# Editing an antibody Fv against a DUF3847 domain-containing protein

The site on this DUF3847 domain-containing protein posed a problem of mixed chemistry. Its helices and loops placed acidic and basic side chains among small hydrophobic ones, so a binder had to cover nonpolar surface without burying unpaired charges.

Target sequence: MEALNRKPDLSPRRSMMLDEQTRIEEIGMTVREQRRIACDKHLSDEDKGLCVIAAKILVNGQRIVFDDLMDCFTTEELEKITAFLFPDKAEDGEKKA

Starting Fv: VH: QVHLQQSGAELMKPGASVKISCKATGYNFSMSLIEWVKQRPGHGLEWLGEIQPLFNVIHYNEKFKGKATFTTDTSSNTAYMQLSSLTSEDSAVYYCSRWKASEGPAYWGQGTSVTVSS VL: DIVMTQATPSIPVTPGESVSISCRSNKSIVDDDGDSDLYWFLQRPGQSPRLLIFRVSNRASGVPDRFSGSGSGTAFTLRISRVEAADVGIYFCLQYYDQHSTFGAGTKLELK

Predicted starting complex, target first:
Amino acid sequence: MEALNRKPDLSPRRSMMLDEQTRIEEIGMTVREQRRIACDKHLSDEDKGLCVIAAKILVNGQRIVFDDLMDCFTTEELEKITAFLFPDKAEDGEKKA
Amino acid sequence: QVHLQQSGAELMKPGASVKISCKATGYNFSMSLIEWVKQRPGHGLEWLGEIQPLFNVIHYNEKFKGKATFTTDTSSNTAYMQLSSLTSEDSAVYYCSRWKASEGPAYWGQGTSVTVSS
Amino acid sequence: DIVMTQATPSIPVTPGESVSISCRSNKSIVDDDGDSDLYWFLQRPGQSPRLLIFRVSNRASGVPDRFSGSGSGTAFTLRISRVEAADVGIYFCLQYYDQHSTFGAGTKLELK
């Protein structure tokens, strides 16, 4: 049997400039990655959110990992990226259950 | 300050369906797994399954697949469990619980009693 | 399927005694990191379960240090030193492995 020869469309949807030298692009996220993050019972709620952010962006055209997000951006820059990806949540602040 | 408030007791007829709610406050509802648990006298606790609200990822205990259906409404921070085709075996107290990272199901609702009359 | 067995359904105890409650799985529940997701709960009459111990040996917030957990692989123990009247109730273990959770049948602790 041949494997399904289809690739997900992860191409950039939209972009923002974080600063004059840094472009953030929103990309698609695979079902496998979404399931992996969602079902990880050892990730805190905050870390699940950060994993989703890292999986949904390119930085200057490059994919990043969780540690890149943690180490290469200020908290203010992370807030801007979050607002870009999830504008309804960012406007209201992060809602608590 | 985490609180899970469940809907009130239900008296049901055989063959009917019932929907139990679990309203969450004090944490980010959409990010945490909600566990559902059944307790009958003499049968201990039974795990029914779980739902992750943000991604709508659901895992059912195979024993209860088709009996229990999990949904959520993230705009109201509420999880729901529907039980279908009720029989006397479904008479129990049902709990929701929030899975908190490495600590597991640390927060529990007060329980919802379902009684199926003959 | 993972089955959790609490072989002793009831343990009578006198306040001040120490007691151990056992929980065994039919298969190893060690995850990729070498840890086990094994939890202990107390349920007092008319109340919801209360988490006592998470991931084998870690006490939950507000749980006295007279509660301790131990074990590995397939055999786990909850130890309660200097039992108090408030400790009566049913103790459950819970395991999580490969996206499924299973409870033990419970062990009732009652005063003599």
């Amino acid at each position: 049997m041949e494997a399904l020869n289809r690739k997900p469309d992860l191409s950039p949807r939209r972009s923002m400039m974080l600063d004059e030298q840094t472009r953030i692009e929103e990309i698609g996220m695979t079902v496998r990655e979404q399931r992996r993050i969602a079902c990880d019972k050892h990730l805190s709620d905050e870390d699940k959110g950060l994993c989703v952010i890292a999986a949904k962006i390119l930085v200057n055209g490059q994919r990043i990992v969780f540690d890149d997000l943690m180490d290469c951006f200020t908290t203010e820059e992370l807030e801007k990226i979050t607002a870009f990806l999830f504008p309804d949540k960012a406007e209201d602040g992060e809602k608590k259950a | 300050q985490v609180h899970l408030q469940q809907s009130g007791a239900e008296l049901m007829k055989p063959g009917a369906s019932v929907k139990i709610s679990c309203k969450a406050t004090g944490y980010n509802f959409s990010m945490s797994l909600i566990e559902w648990v059944k307790q009958r006298p003499g049968h201990g606790l039974e795990w029914l399954g779980e739902i992750q609200p943000l991604f709508n990822v659901i895992h059912y205990n195979e024993k209860f697949k088709g009996k229990a259906t999990f949904t959520t409404d993230t705009s109201s921070n509420t999880a729901y469990m529907q039980l279908s085709s009720l029989t006397s075996e479904d008479s129990a107290v049902y709990y929701c619980s929030r899975w908190k990272a490495s600590e597991g199901p640390a927060y529990w609702g007060q329980g919802t009693s379902v009684t199926v009359s003959s | 399927d993972i089955v959790m067995t609490q072989a002793t359904p009831s343990i009578p105890v006198t306040p001040g005694e120490s007691v151990s409650i056992s929980c065994r799985s039919n298969k190893s529940i060690v995850d990729d990191d070498g840890d086990s997701d094994l939890y202990w709960f107390l349920q007092r009459p008319g109340q919801s379960p209360r988490l006592l111990i998470f991931r084998v040996s870690n006490r939950a917030s507000g749980v006295p240090d007279r509660f301790s957990g131990s074990g590995s692989g397939t055999a786990f123990t909850l130890r309660i030193s200097r039992v108090e009247a408030a400790d009566v109730g049913i103790y459950f273990c819970l395991q999580y492995y490969d996206q499924h959770s299973t409870f033990g049948a419970g062990t009732k602790l009652e005063l003599k």

All structures and binding outcomes were predicted by computation rather than measured. Numbering is sequential along each chain. Binder residues are labelled VH or VL, and unlabelled residues belong to the target. Each mutant was made from the parent, the best design at that point.

In the starting model, Lys41 formed salt bridges with VH Glu35 and VH Glu50 and lay against VH Leu33, VH Trp99 and VL Tyr96. VH Arg98 paired with Asp45, and VL Asp37 hydrogen-bonded to His42.

## VL Asp35Asn

VL Asp35, in CDR-L1, had no consistent target contact. With asparagine there, computed binding was about the same, and the parent was kept. The amide also found no partner, suggesting that this charge mattered little in the starting design.

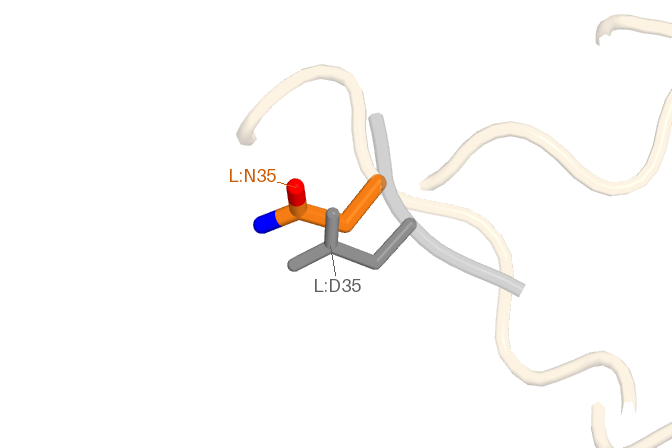
VL Asp35Asn is shown with the old side chain gray and the new one orange; target residues, blue in close-ups, are too distant to appear here. Here and below, any dashes link polar atoms that lie close in one sampled model; only those that persist from model to model count as bonds in the text.

## VH Met31Phe and VH Leu54Phe

VH Met31 in CDR-H1 lay against Asp45 and Lys48, while VH Leu54 in CDR-H2 had no regular partner. The calculation was indifferent to this mutant, which was set aside. VH Phe31 touched Asp45 and Gly49, and VH Phe54 reached Phe86 and Lys89, with a backbone hydrogen bond to the latter. The added contact brought no evident benefit.

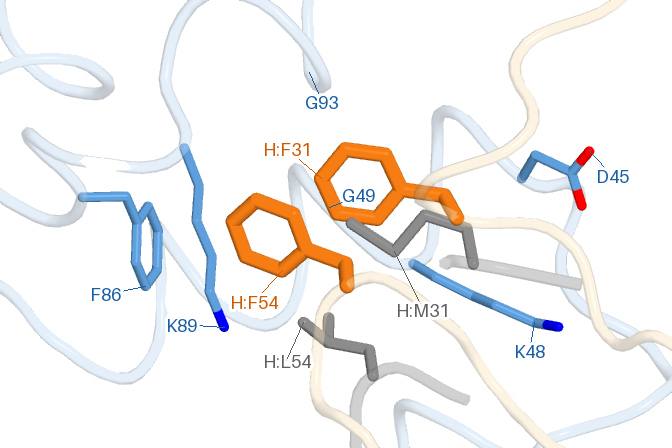
VH Met31Phe and VH Leu54Phe are shown with Asp45, Lys48, Gly49, Phe86 and Lys89.

## VH Met31Phe, VH Gln52Val and VL Gln99Tyr

VH Met31 touched Asp45 and Lys48, VH Gln52 in CDR-H2 touched Ala38, and VL Gln99 in CDR-L3 made no lasting contact. The calculation favored this mutant, and it became the parent.

VH Phe31 covered Asp45, Lys48 and Gly49, and its backbone hydrogen-bonded to Lys48. VH Val52 stayed on Ala38, and VL Tyr99 reached Arg35 and Cys39. Among other shifts, VH Asn28 met Asp45 while VH Ser32 lost its hydrogen bond there. The tyrosine's broader surface and a nonpolar neighbor for Ala38 may have helped, but no edit was isolated.

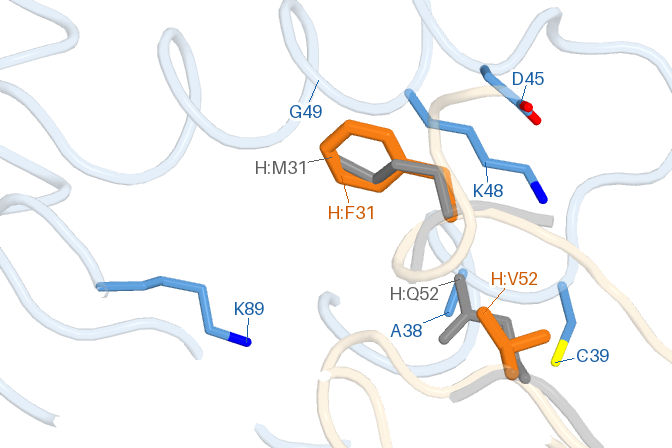
VH Met31Phe and VH Gln52Val are shown with Ala38, Cys39, Asp45, Lys48 and Gly49.

## VH Leu54Tyr, VH Val57Pro and VH Ser102Gly

VH Leu54 grazed Ala38 and Val52, and VH Val57 rested on Arg35, Ala38 and Cys39. VH Ser102 in CDR-H3 shared a main-chain hydrogen bond with Lys41. Computed binding fell sharply, and the parent stayed. No reliable complex emerged; proline's rigidity or glycine's flexibility may have disturbed the loops.

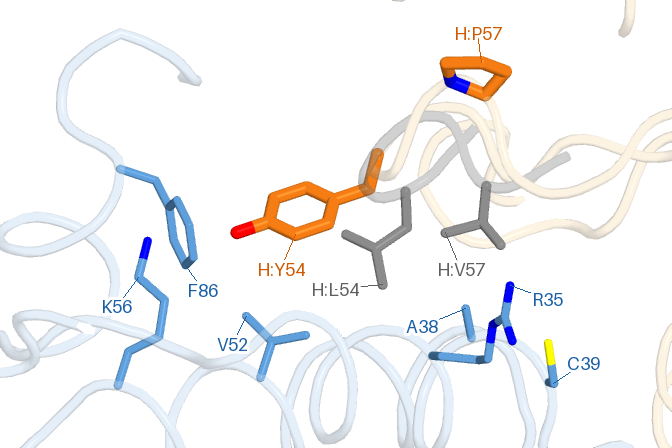
VH Val57Pro and VH Leu54Tyr are shown with Arg35, Ala38, Cys39 and Val52.

## VH Glu50Tyr and VH Leu54Trp

VH Glu50 in CDR-H2 formed a salt bridge with Lys41, and VH Leu54 brushed Ala38 and Val52. This mutant was strongly disfavored by the calculation and was dropped. Its placement was uncertain, perhaps because it removed a countercharge while adding two bulky rings.

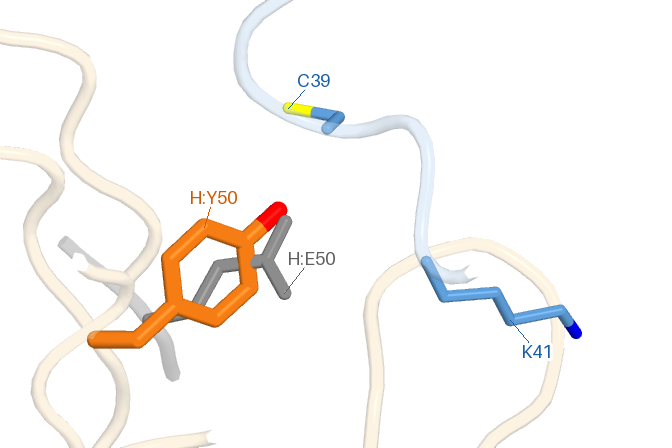
VH Glu50Tyr is shown with Cys39 and Lys41.

## VH Phe55Ser and VL Asp37Asn

VH Phe55 in CDR-H2 covered Met29, Gln34 and Val52, and VL Asp37 hydrogen-bonded to His42. The edits were expected to reduce affinity greatly and were not kept. The model gave no dependable geometry, but serine would cover less hydrophobic surface, and asparagine might hold histidine less well.

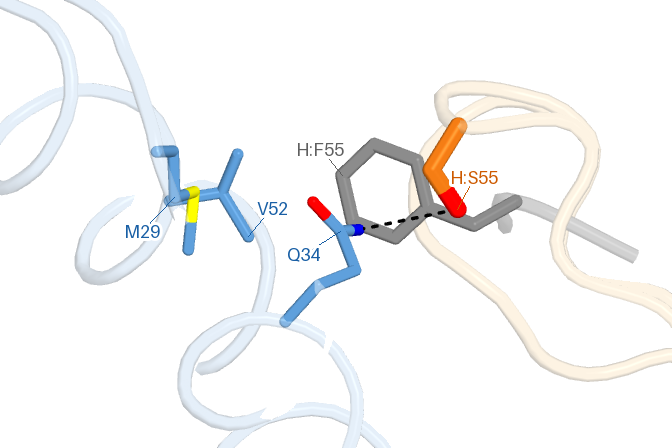
VH Phe55Ser is shown with Met29, Gln34 and Val52.

## VH Leu54Ile, VL Asp37Glu and VL Tyr96Val

VH Leu54 lightly touched Ala38 and Val52, VL Asp37 bonded to His42, and VL Tyr96 in CDR-L3 flanked Lys41. The calculation strongly favored the parent. The mutant could not be placed reliably; valine may have left Lys41 less enclosed, or glutamate may have overshot His42.

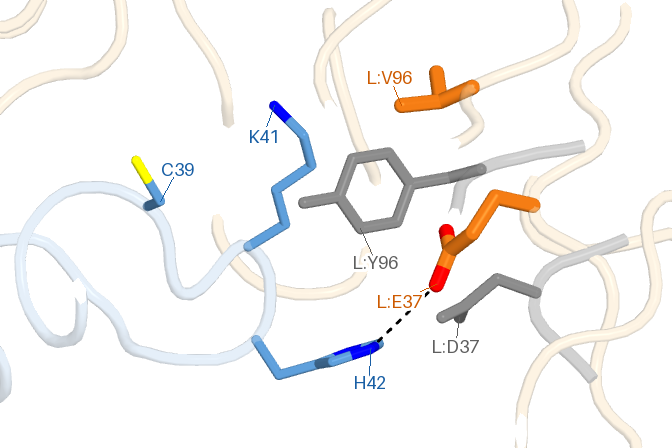
VL Tyr96Val and VL Asp37Glu are shown with Cys39, Lys41 and His42.

## VL Asp35Asn

In the current parent, VL Asp35 still had no consistent target contact. Computed binding went down steeply with asparagine, and the edit was discarded. No trustworthy complex was obtained. The contacts did not explain why a previously neutral edit was so costly in this background.

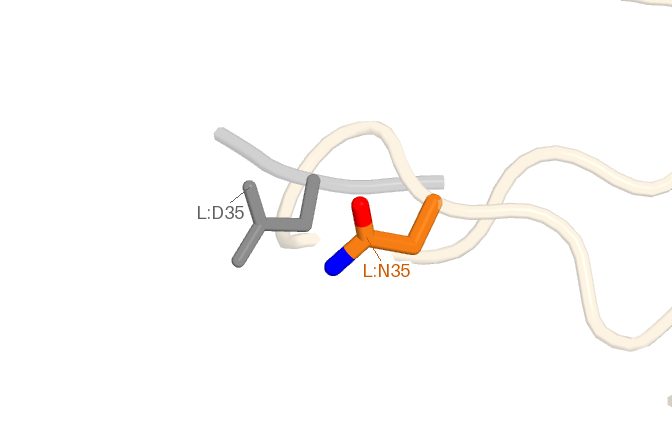
VL Asp35Asn is shown with no target residue near enough to draw.

## VH Phe55Tyr and VH Ala101Arg

VH Phe55 lay on Met29, Gln34 and Val52, and VH Ala101 in CDR-H3 on Leu43 and Ser44. A large loss of affinity was predicted, so the parent remained. The binding mode was unresolved. A hydroxyl on a largely nonpolar patch, or a long cation near Lys41, could have been responsible.

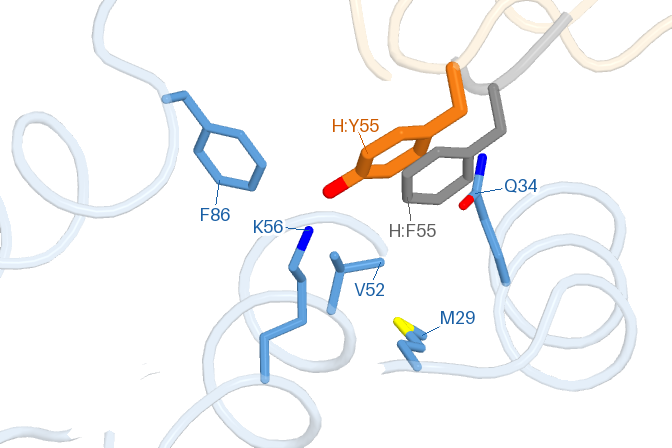
VH Phe55Tyr is shown with Met29, Gln34 and Val52.

## VH Phe31Trp and VL Asp37His

VH Phe31 contacted Asp45, Lys48 and Gly49, while VL Asp37 bonded to His42. The calculation heavily disfavored the pair, and neither was retained. With no credible complex to inspect, crowding by tryptophan and loss of the acid beside His42 remained conjectures.

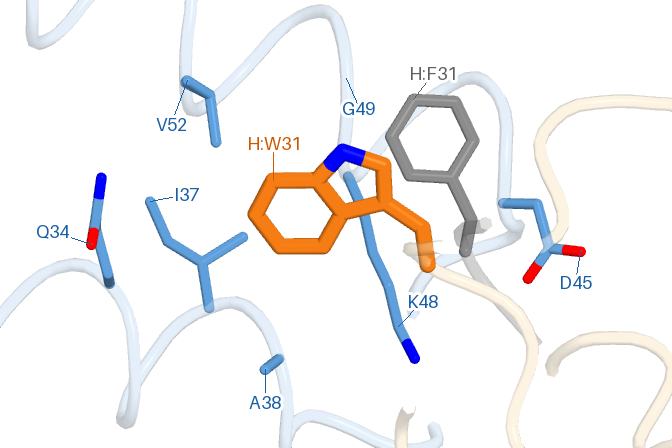
VH Phe31Trp is shown with Asp45, Lys48, Gly49 and Val52.

## VH Phe55His and VH His59Trp

VH Phe55 covered Met29, Gln34 and Val52, and VH His59 in CDR-H2 lay against Arg35 and hydrogen-bonded to it. Computed binding dropped far below that of the parent, which was kept. The mutant had no well-defined position, possibly reflecting a more polar ring on the hydrophobic patch or excess bulk at Arg35.

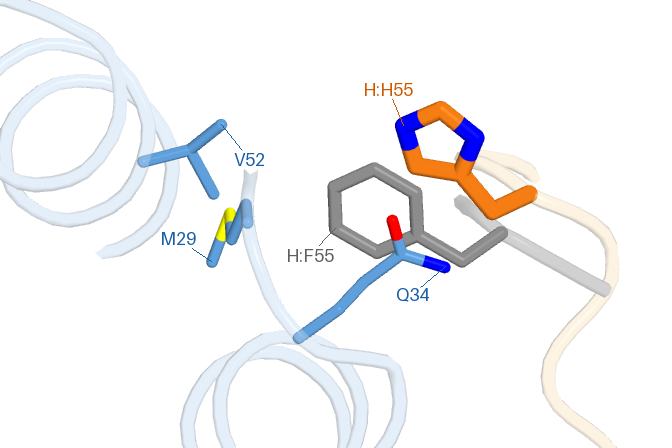
VH Phe55His is shown with Met29, Gln34 and Val52.

## VH Leu54Tyr and VH Phe55Asp

VH Leu54 skimmed Ala38 and Val52, beside VH Phe55 on Met29, Gln34 and Val52. The mutant was expected to bind much more weakly and was rejected. Its orientation was uncertain, though burying a carboxylate against methionine and valine would probably be costly.

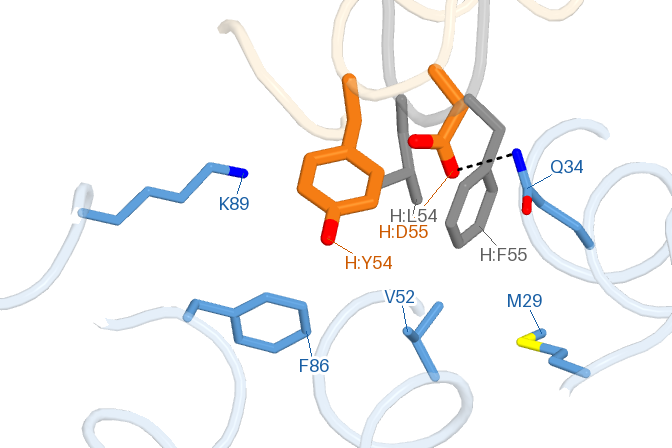
VH Phe55Asp and VH Leu54Tyr are shown with Met29, Gln34, Val52, Phe86 and Lys89.

## VH Ser30Thr and VH Lys100Asp

Neither VH Ser30 in CDR-H1 nor VH Lys100 in CDR-H3 regularly touched the target. Computed binding went up, and this mutant became the parent. VH Thr30 remained free, and VH Asp100 only grazed Lys41. VH Ala101 gained contact with His42, while VH Ser102 lost its main-chain bond to Lys41. Reversing a positive charge near Lys41 plausibly helped, although the edits were not separated.

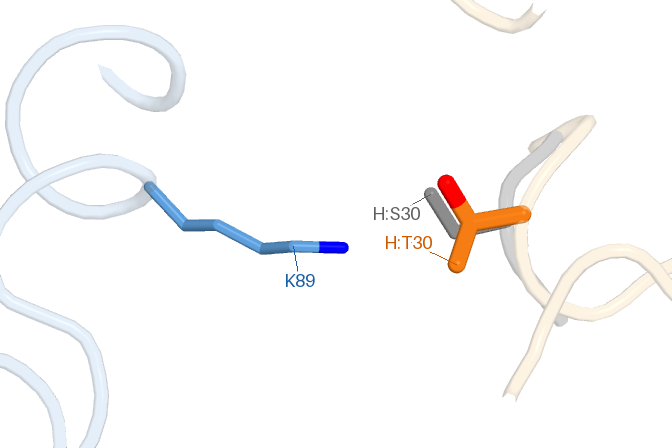
VH Ser30Thr is shown with Lys89.

## VH Leu33Ala, VL Asn58Glu and VL Asp98Asn

VH Leu33 in CDR-H1 flanked Lys41; VL Asn58 in CDR-L2 and VL Asp98 in CDR-L3 had no stable target partners. Predicted affinity was essentially unchanged, and the parent stood. VH Ala33 scarcely reached Lys41, and both VL positions remained free. A restored hydrogen bond from VH Ser32 to Asp45 may have offset the lost packing.

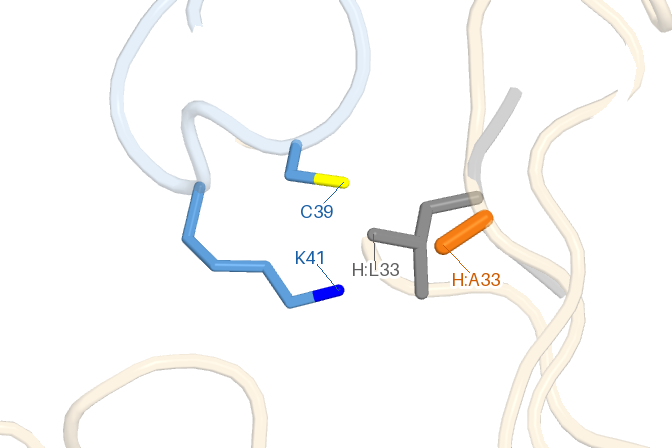
VH Leu33Ala is shown with Cys39 and Lys41.

## VH Phe31Tyr and VH Phe55Met

VH Phe31 rested on Asp45, Lys48 and Gly49, and VH Phe55 on Met29, Gln34 and Val52. The calculation strongly disfavored these edits, which were dropped. No convincing complex resulted. Since both edits were fairly conservative, at least one position may have required a precise shape.

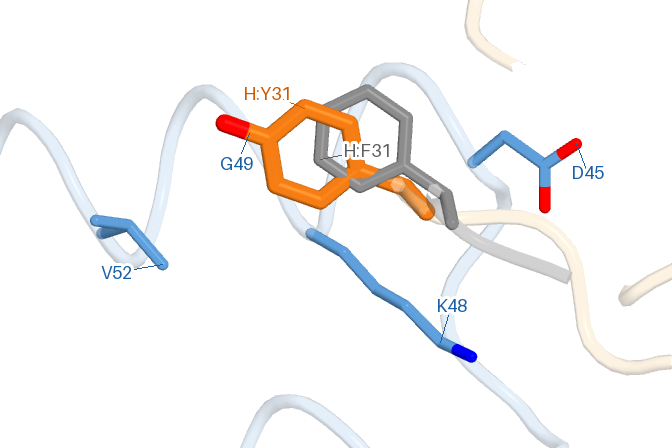
VH Phe31Tyr is shown with Asp45, Lys48, Gly49 and Val52.

## VH Pro105Asn

VH Pro105 in CDR-H3 made no persistent target contact. The edit was expected to enhance affinity and was carried forward. The asparagine also stayed off the target, but VH Trp99 gained a hydrogen bond to the Lys41 backbone, VH Phe31 met Lys95, and VL Asp35 met His42. VH Glu50 lost its salt bridge, and VH Ala101 loosened from His42 and Leu43. The benefit was probably indirect, with the loop settling differently once proline was removed.

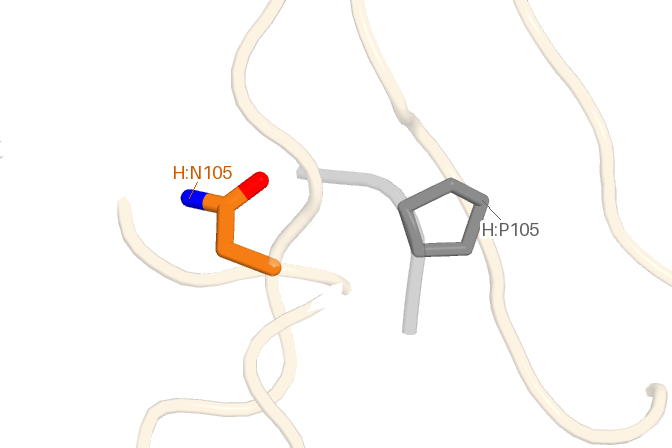
VH Pro105Asn is shown with the old binder laid onto the new pose and no target residue close enough to draw.

## VH Ala101Tyr

VH Ala101 made only glancing contact with Lys41, His42, Leu43 and Ser44. Computed binding went down sharply, leaving the parent in place. Tyrosine lay against Lys41, but VL Asp35 and VL Asp37 lost their packing with His42, and VH Phe31 lost Lys95. The large ring probably displaced neighboring parts of the interface.

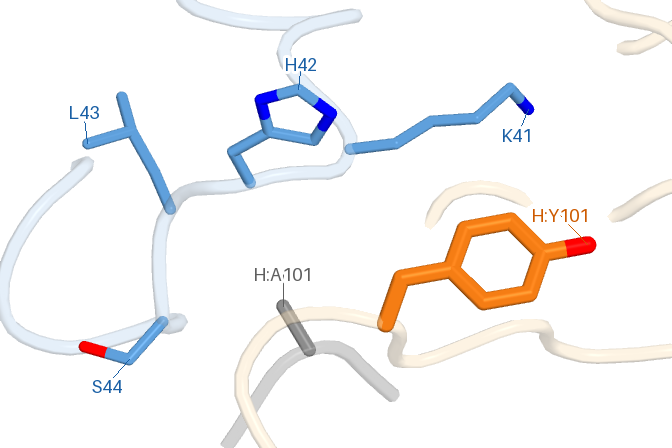
VH Ala101Tyr is shown with Lys41, His42, Leu43 and Ser44.

## The resulting design and the target's preferences

The best design carried VH Ser30Thr, VH Met31Phe, VH Gln52Val, VH Lys100Asp, VH Pro105Asn and VL Gln99Tyr. The calculation favored it over the start by a wide margin, with moderate confidence in its interface.

Final Fv: VH: QVHLQQSGAELMKPGASVKISCKATGYNFTFSLIEWVKQRPGHGLEWLGEIVPLFNVIHYNEKFKGKATFTTDTSSNTAYMQLSSLTSEDSAVYYCSRWDASEGNAYWGQGTSVTVSS VL: DIVMTQATPSIPVTPGESVSISCRSNKSIVDDDGDSDLYWFLQRPGQSPRLLIFRVSNRASGVPDRFSGSGSGTAFTLRISRVEAADVGIYFCLQYYDYHSTFGAGTKLELK

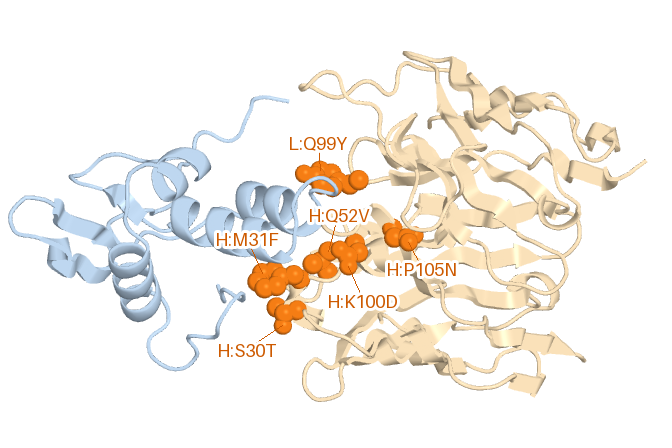
The final complex is shown with the target pale blue, the binder pale orange and side chains that differ from the start as orange spheres.

The predictions favored enclosing Lys41 with an acid, VH Glu35, and the aromatic rings of VH Trp99 and VL Tyr96. The preferred design also kept basic VH Arg98 against Asp45 and acidic VL Asp37 beside His42. Around these polar contacts, it placed VH Phe31 over Lys48 and Gly49, VH Phe55 over Met29 and Val52, compact VH Val52 and VH Val57 at Ala38, and VL Tyr99 against Arg35 and Cys39. In CDR-H3, the calculation preferred alanine to tyrosine at VH 101 and asparagine to proline at VH 105.

The predictions argued against bulk at VH 101 and against replacing VH Phe31, VH Phe55 or VL Asp37, although those replacements always came with other edits. They also cautioned against assuming that a residue without target contacts can be changed freely.